# Recognition of a ribonuclease P protein by a nanobody

A phenylalanine on a β-strand gives this site its most distinctive feature: a flat aromatic face against which a binder loop can rest. It belongs to the target, the protein component of ribonuclease P from Prochlorococcus marinus. All structures here are computed, and each outcome reflects how a predictive model rates the variant's interface, with nothing measured.

Target sequence: MVLPKHMRLKGHRCFDFIYKEGSRFYSSSMVLRVTDANKKPQVKGKQSKTRHSIKCAISISNKVSKKSVTRNKLRRLFHHHLSLRLSNMACDNEIWAFISLKPSCMKNPDSTLLKECDKLLTKAGITK

Starting nanobody: DVQLVESGGGSVQAGGSLRLSCAASGKISRIWRMGWFRQAPGKEREGVAAGIVRSGITYYADSVKGRFTVSLDNAENTVYLQMNSLKPEDTALYYCAADFLVADNPLDPSKYKYWGQGTQVTVSS

Computed backbone of the complex, before any changes:
């Protein structure tokens, strides 16, 4: 399952911004970076306005696994989970959320990884 | 935007208790976090306690842990600071603050856009 189009965080400048300006939340298996879209420099062709959405992305480097099939399985797992948790979320803010998996995530079962993800989302205030 | 009005300040003897209230109005559905800050004469404003509205998670400065409790009443759009076992060092002007987005350090005053007028707390020995 892939993220719905309206949830996809895209563009090199968006990722550069969230790496520089995002608030960081850590667990043993991943890092969650979160920012308000209104803090970024104005994007070409965009007008500043209030958005009621969450956009997200996940990064899984070769350091996590050299096997693309493994990385794609993890990506599908997290995309499905994030879609279930966040796609219908009413929010008066536009929030960008970016998850980076650490190599250590390979030591944990899928259920543990998703529980870690949920704890970070709650700590950031994205979910209850 | 957001208006914040504090109340409940006053004078109390060391060891006493006070409860501060902060009522929020305006675009309150956008508030992501609220916090309490204080500034003593000649000192920088510092974070005391903060809460994340959606999750209810709270944060405290080390100097107030176990003595102060922050709580949120979403039905009344109000945040409270219960201050117990007060010390003369707690004497300060106390401010309520709010912001529309999460921060790595919810006790950092530079991370808050909306501020109340402040309410004085004086603790005599």
């Amino acid at each position: 399952m892939v993220l719905p189009k309206h949830m996809r965080l895209k563009g090199h400048r968006c990722f550069d911004f969230i790496y520089k300006e995002g608030s960081r939340f850590y667990s043993s298996s991943m890092v969650l970076r979160v920012t308000d879209a209104n803090k970024k420099p104005q994007v070409k062709g965009k007008q500043s306005k209030t958005r009621h959405s969450i956009k997200c992305a996940i990064s899984i480097s070769n350091k996590v696994s050299k096997k693309s099939v493994t990385r794609n399985k993890l990506r599908r797992l997290f995309h499905h989970h994030l879609s279930l948790r966040l796609s219908n979320m009413a929010c008066d803010n536009e929030i960008w959320a970016f998850i980076s998996l650490k190599p250590s995530c390979m030591k944990n079962p899928d259920s543990t990884l998703l529980k870690e993800c949920d704890k970070l989302l709650t700590k950031a205030g994205i979910t209850k | 935007d957001v208006q914040l009005v504090e109340s409940g300040g006053g004078s109390v003897q060391a060891g006493g208790s006070l409860r501060l209230s902060c009522a929020a109005s305006g675009k309150i559905s956008r508030i992501w976090r609220m916090g309490w800050f204080r500034q003593a004469p000649g000192k920088e404003r510092e974070g005391v306690a903060a809460g994340i509205v959606r999750s209810g998670i709270t944060y405290y400065a080390d100097s107030v842990k176990g003595r102060f409790t922050v709580s949120l009443d979403n039905a009344e759009n109000t945040v409270y600071l219960q201050m117990n076992s007060l010390k003369p060092e707690d004497t300060a002007l106390y401010y309520c603050a709010a912001d529309f987005l999460v921060a790595d350090n919810p006790l950092d005053p530079s991370k808050y856009k909306y501020w109340g007028q402040g309410t004085q707390v004086t603790v005599s020995s």

Numbering is sequential along each chain and follows no antibody scheme. Initially, the binder's CDR3 lies against the target strands bearing Phe25 and Val34. CDR1 meets the target loop around Asp92, while CDR2 and binder Trp32 approach the target's C-terminal segment, where a helix ends at Ala124 and a short tail follows. Each trial modifies the best design so far, called the parent, and its changes are kept only if the variant ranks higher.

## Trial 1: V102P and A103S

The CDR3 changes V102P and A103S strengthen predicted binding and are kept. Proline preserves valine's backbone hydrogen bond to target Ser23 and its fit against Phe25, Val34 and Ala124. Serine, like alanine, only grazes the target, and binder Arg54 loses its packing against target Gly125. The contacts show no obvious gain, though proline may stiffen the loop in a suitable shape.

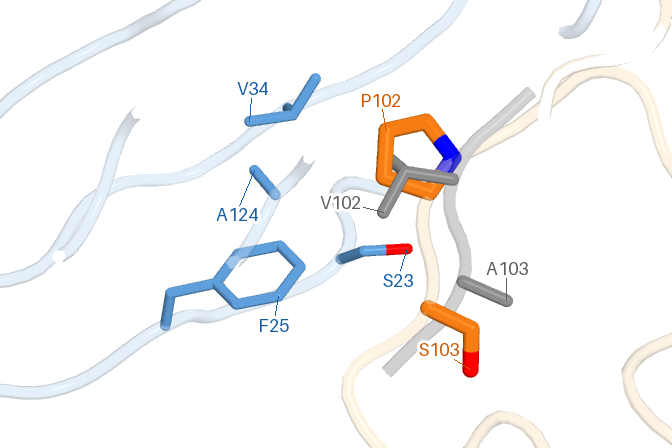
V102P and A103S beside target Ser23, Phe25, Val34 and Ala124, with old side chains gray, new ones orange and target residues blue. Only one of the repeated predictions is pictured each time, with dashes for its possible hydrogen bonds; the description keeps to bonds found in a majority of the models.

## Trial 2: P102I and S103Q

With P102I and S103Q, the variant ranks far below the parent. Binder Pro102 had occupied the nonpolar patch around target Phe25, but the variant cannot be placed reliably. Isoleucine is also hydrophobic, so its shape, the loss of proline's ring or the longer glutamine next door may be responsible.

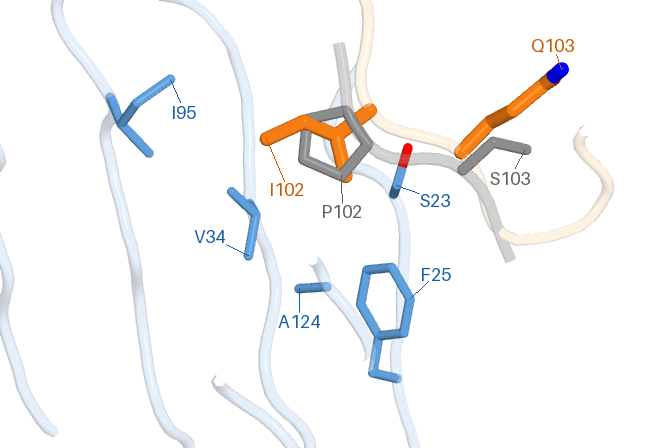
P102I and S103Q near target Ser23, Phe25, Val34 and Ala124.

## Trial 3: R54E and F100N

The calculation disfavors R54E in CDR2 combined with F100N in CDR3. In the parent, Arg54 hydrogen-bonds to the backbone of target Ile126, and the backbone of binder Phe100 bonds to target Asn93. The new arrangement is uncertain. Glutamate cannot donate a hydrogen bond as arginine does, while asparagine could in principle keep a backbone bond but removes an aromatic ring.

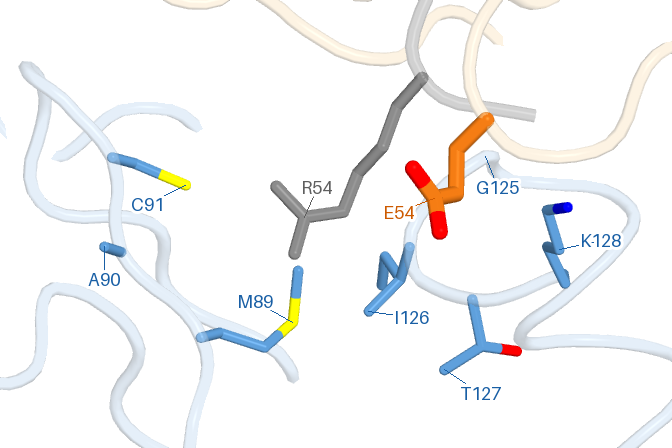
R54E near target Met89, Gly125 and Ile126.

## Trial 4: R30K and R54Q

Predicted binding is much weaker after R30K in CDR1 and R54Q in CDR2. The parent's Arg30 forms a salt bridge with target Asp36 and leans on Asp92, while its Arg54 reaches the target's tail. No dependable complex emerges for the variant. Lysine retains charge and glutamine can donate hydrogen bonds, which suggests that arginine's reach or flat guanidinium group matters at one or both positions.

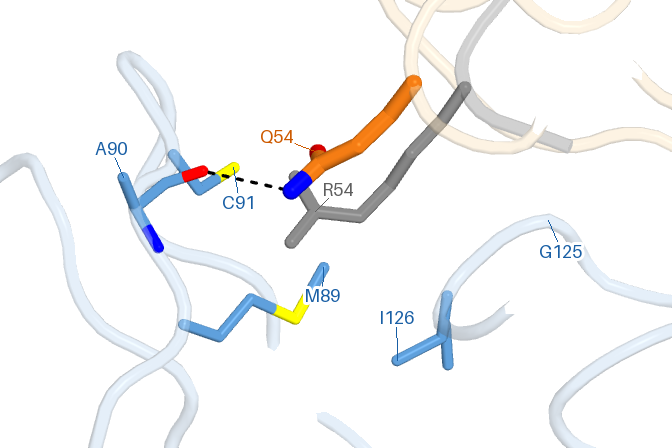
R54Q beside target Met89, Cys91, Gly125 and Ile126.

## Trial 5: L101P and P102V

L101P and P102V, which move the CDR3 proline one place earlier, underperform badly in silico. Binder Leu101 had rested against target Thr35, Asp36 and Lys39, and the variant's contacts cannot be assigned. Because the starting design accommodates Val102, suspicion falls more on Pro101, which shortens the side chain and constrains the backbone at a new point.

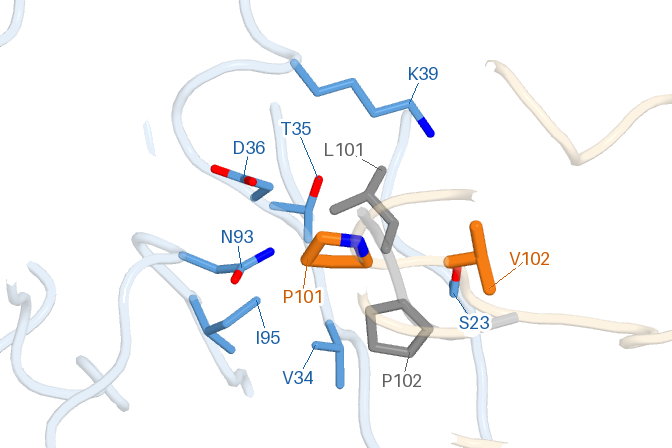
L101P and P102V, with the variant laid onto the parent's pose, near target Ser23, Val34, Thr35, Asp36 and Lys39.

## Trial 6: P102V and S103N

P102V paired with S103N is strongly disfavored by the calculation. The parent's proline sits against target Phe25, Val34 and Ala124, whereas the variant finds no settled position. Valine covers the same patch in the starting design, so the cost may come from a looser loop, from asparagine at its edge, or from both.

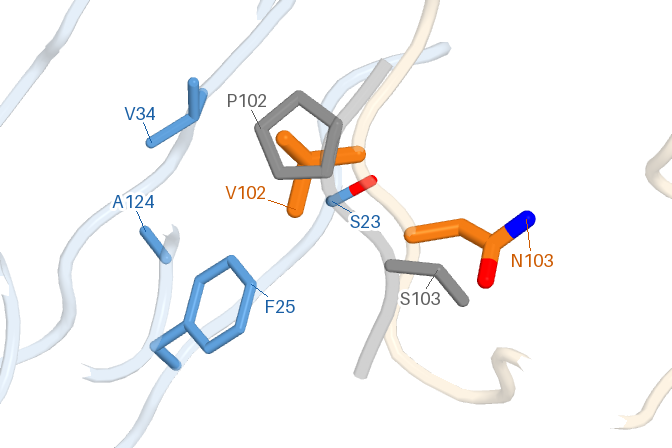
P102V and S103N with target Ser23, Phe25, Val34 and Ala124.

## Trial 7: Y59N and S103M

The variant carrying Y59N in CDR2 and S103M in CDR3 ranks lower. Binder Tyr59 had brushed target Lys123, and asparagine makes no lasting contact. Methionine merely skims target Ser23 and Phe25, as serine did, so its extra nonpolar surface appears to go unused. Binder Ser55 gains contact with target Lys128, and these small shifts do not clearly explain the decline.

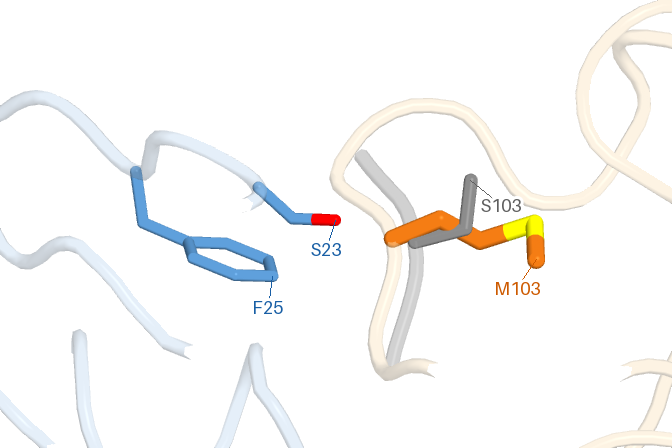
S103M next to target Ser23 and Phe25.

## Trial 8: F100E and S103W

Introducing F100E and S103W into CDR3 greatly weakens predicted binding. The parent uses only the backbone of Phe100 to bond with target Asn93, and its Ser103 lies at the rim of the interface. The variant's placement is unreliable. Glutamate may be unwelcome near acidic target Asp92, or tryptophan may crowd the loop.

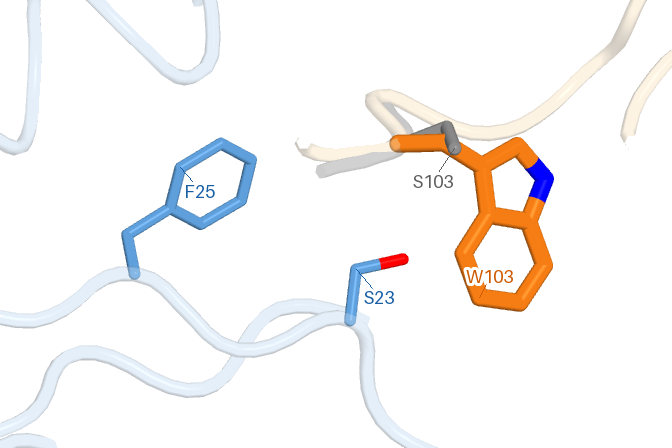
S103W next to target Ser23 and Phe25.

## Trial 9: S55N and D104E

S55N in CDR2 and D104E in CDR3 together outperform the parent in silico, and both are carried forward. Where serine had only glancing contacts, binder Asn55 hydrogen-bonds to the backbones of target Thr122 and Thr127 and rests against Lys128. Binder Glu104 now lies against target Phe25, and binder Arg54 adds a bond to the backbone of target Gly125. Each longer side chain seems to close a gap, although their contributions cannot be separated.

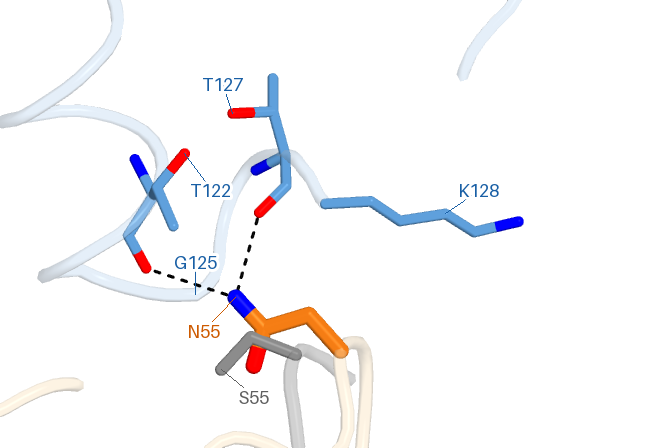
S55N among target Thr122, Gly125, Thr127 and Lys128.

## Trial 10: W32Y and N55S

With W32Y in CDR1 and the reversion N55S, the design ranks far lower. The parent's Trp32 nestles among target Asn93, Ile95, Gly125 and Ile126 while bonding to the backbone of Ala124. The variant gives no trustworthy geometry. Tyrosine probably cannot reproduce the indole's combination of breadth and donor position, but the loss of binder Asn55 may also contribute.

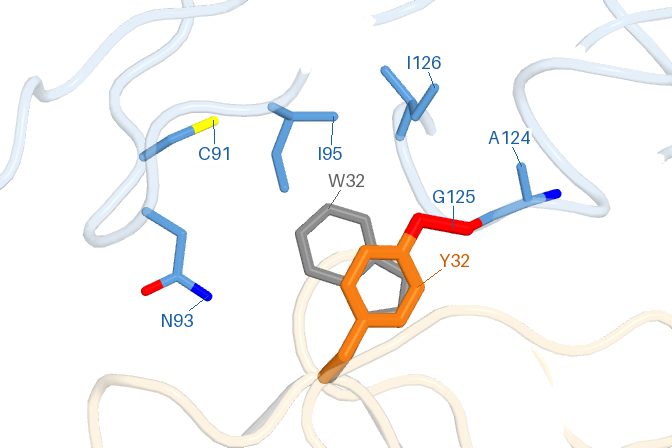
W32Y among target Asn93, Ile95, Ala124, Gly125 and Ile126.

## Trial 11: S29E and R54N

Predicted binding weakens with S29E in CDR1 and R54N in CDR2. Asparagine keeps arginine's bonds to the backbones of target Gly125 and Ile126. Glutamate, however, loses serine's hydrogen bond to target Asp92, plausibly because like charges repel. Binder Arg30, Trp32 and Phe100 also give up contacts with target Asp92 or Asn93, suggesting a looser hold on that loop.

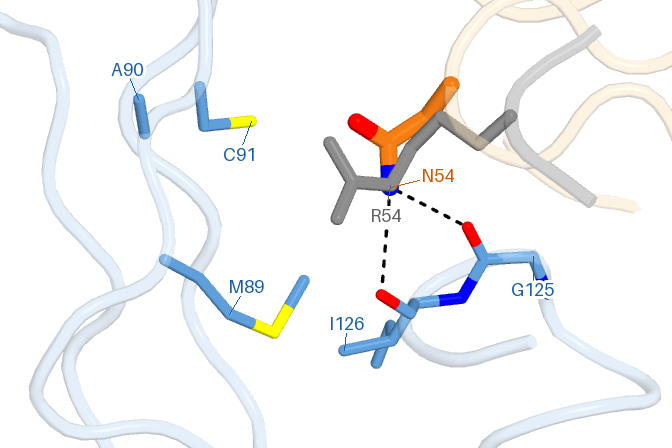
R54N near target Met89, Gly125 and Ile126.

## Trial 12: R54T and E104D

R54T together with the reversion E104D underperforms in silico. Threonine bonds to the backbone of target Gly125 but no longer to Ile126, while aspartate still contacts target Phe25. Contacts between CDR1 and target Asp92 and Asn93 also rearrange. The missing bond to the tail is a possible cause, though the shorter acid cannot be excluded.

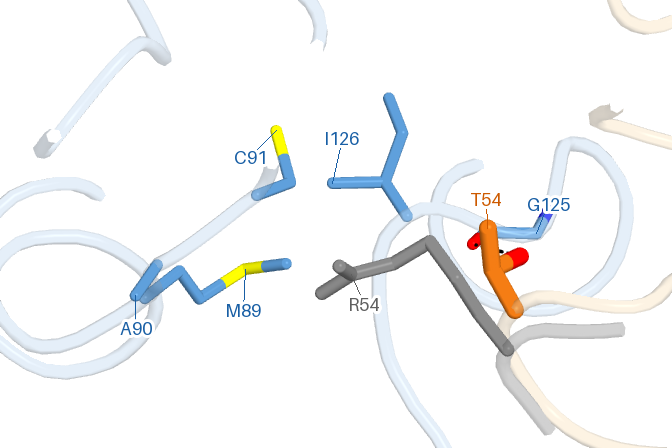
R54T beside target Cys91, Gly125 and Ile126.

## Trial 13: N55S and E104G

The calculation strongly disfavors N55S with E104G. These changes remove the amide that links target Thr122 and Thr127 and the side chain that lies on target Phe25, leaving the binder's position unresolved. Earlier parents accommodate Ser55, so glycine may add a penalty of its own by making CDR3 more flexible.

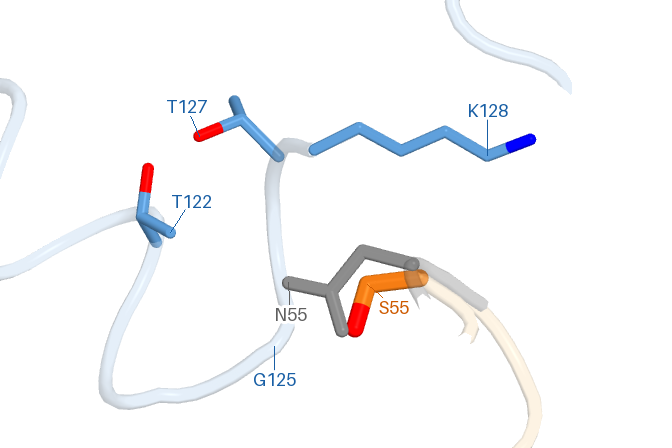
N55S with target Thr122, Gly125, Thr127 and Lys128.

## Trial 14: R30T and R54P

After R30T and R54P, predicted binding is far weaker. The parent's arginines supply the salt bridge to target Asp36 and hydrogen bonds to the target's tail. The variant's contacts are too uncertain to read, but neither replacement is equipped for those roles: threonine is short and neutral, and proline has no hydrogen-bond donor.

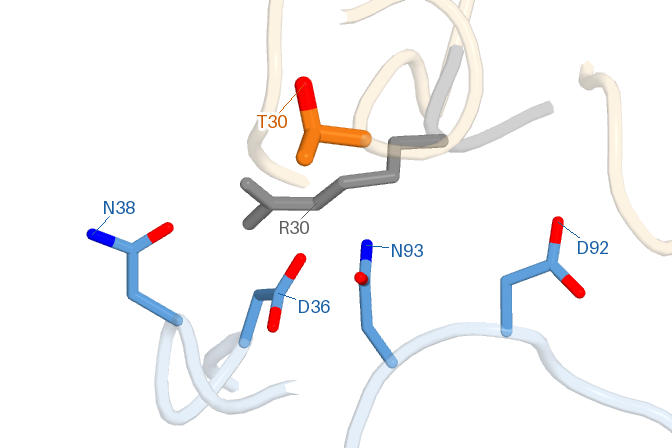
R30T near target Asp36, Asn38, Asp92 and Asn93.

## Trial 15: R30D and W32N

The CDR1 pair R30D and W32N ranks below the parent. Aspartate touches target Cys91 and bonds to the backbones of Asp92 and Asn93, but it forfeits the salt bridge and brings negative charge close to Asp92. Asparagine retains the bond to target Ala124 without tryptophan's broad packing. Although binder Arg54 gains contact along the target's tail, the new interactions apparently cannot offset the lost charge pairing and nonpolar burial.

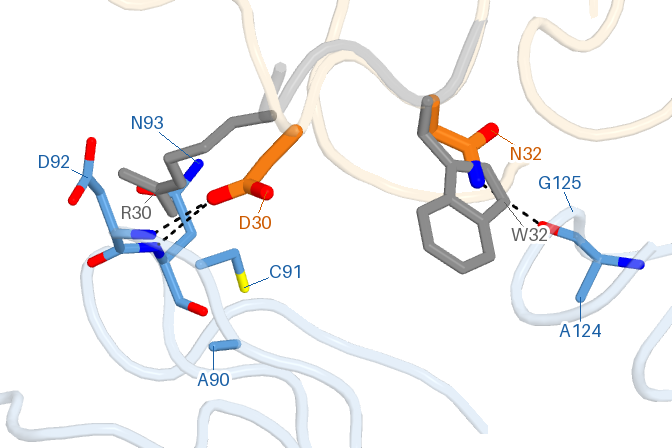
R30D and W32N, with the parent laid onto the new pose, near target Cys91, Asp92, Asn93 and Ala124.

## Trial 16: R30Y and S103R

Combining R30Y with S103R is disfavored by the calculation. Tyrosine keeps the backbone bond to target Asn93 and leans against that residue, but cannot form the salt bridge to Asp36. Binder Arg103 remains peripheral, and binder Ser29 and Phe100 lose their hydrogen bonds to the target. The positive charge seems more useful beside the target's aspartates than at the rim of CDR3.

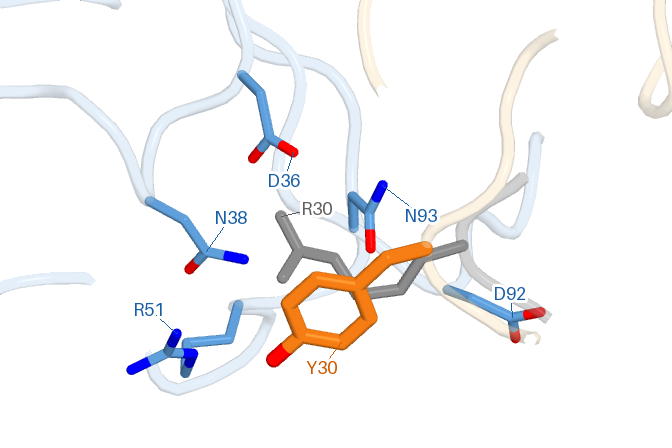
R30Y among target Asp36, Asn38, Arg51, Asp92 and Asn93.

## Trial 17: N55D and L101I

N55D in CDR2 with L101I in CDR3 underperforms by a wide margin in silico. Both changes preserve size, yet no convincing complex results. Aspartate lacks the amide donor with which binder Asn55 can engage the target's backbone. Isoleucine branches closer to the main chain than leucine and may fit less well against target Thr35, Asp36 and Lys39.

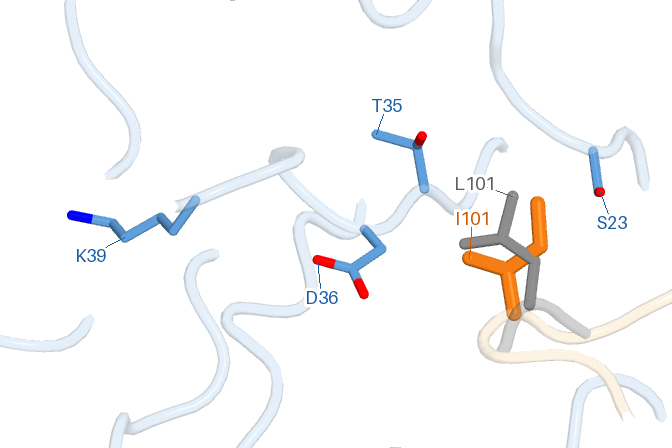
L101I beside target Ser23, Thr35, Asp36 and Lys39.

## Trial 18: R33M and I52L

R33M in CDR1 and I52L in CDR2 make predicted binding much stronger, and both are kept. Neither arginine nor methionine at binder position 33 holds a steady target contact, and leucine meets target Gly125 as isoleucine did. Elsewhere, binder Trp32 gains target Val34 and Thr35, and binder Asn55 gains target Gly125, while binder Ser29 and Arg30 shed some interactions with the target's Asp92 loop. The changes may act indirectly by reseating the binder's loops, but neither can be credited alone.

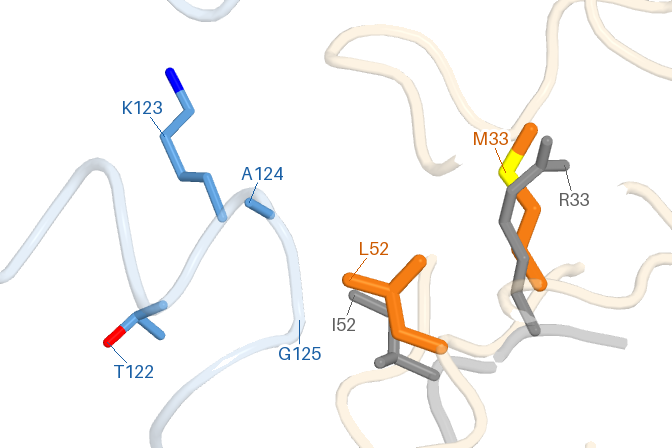
I52L and R33M with target Thr122, Lys123, Ala124 and Gly125.

## What the target asks of a binder

The best design comes from trial 18 and ranks far above the start, with a confidently predicted interface. It carries R33M, I52L, S55N, V102P, A103S and D104E.

Final sequence: DVQLVESGGGSVQAGGSLRLSCAASGKISRIWMMGWFRQAPGKEREGVAAGLVRNGITYYADSVKGRFTVSLDNAENTVYLQMNSLKPEDTALYYCAADFLPSENPLDPSKYKYWGQGTQVTVSS

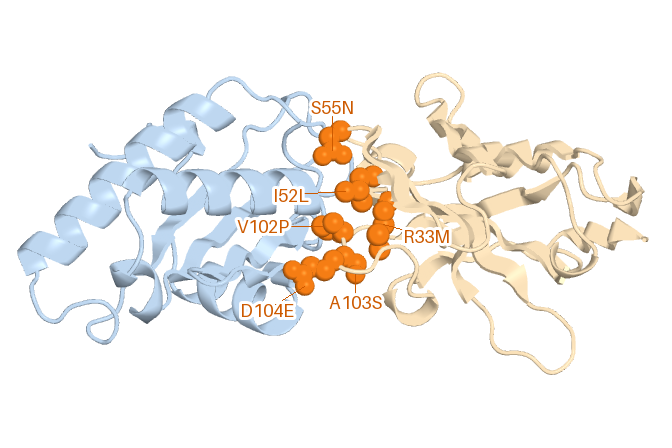
The whole final complex, with the target pale blue, the binder pale orange and side chains that differ from the start as orange spheres.

Because every trial pairs changes, preferences at single positions remain inferences. The predictions favor a nonpolar center, in which binder Trp32 covers target Val34, Thr35, Ile95 and Ile126, and binder Pro102 sits against target Phe25, Val34 and Ala124. Aliphatic side chains at binder positions 52, 57 and 101 extend the packing, and Leu52 is favored in company with Met33.

Around this center, the predictions favor well-matched polar groups. Binder Asn55 bonds to the backbone of the target's C-terminal segment, binder Arg30 pairs with target Asp36, and binder Glu104 reaches target Phe25 and the backbone of Tyr26. Binder Arg54 is not among the final model's main contacts, although every variant replacing it ranks lower.

The calculation disfavors designs that put acids near target Asp92, shrink binder Trp32, replace or shift the CDR3 proline, or enlarge binder Ser103. What it favors is a broad aromatic residue and a compact, probably stiff loop on the nonpolar patch, with hydrogen-bond donors facing the target's tail and a positive charge facing its aspartates.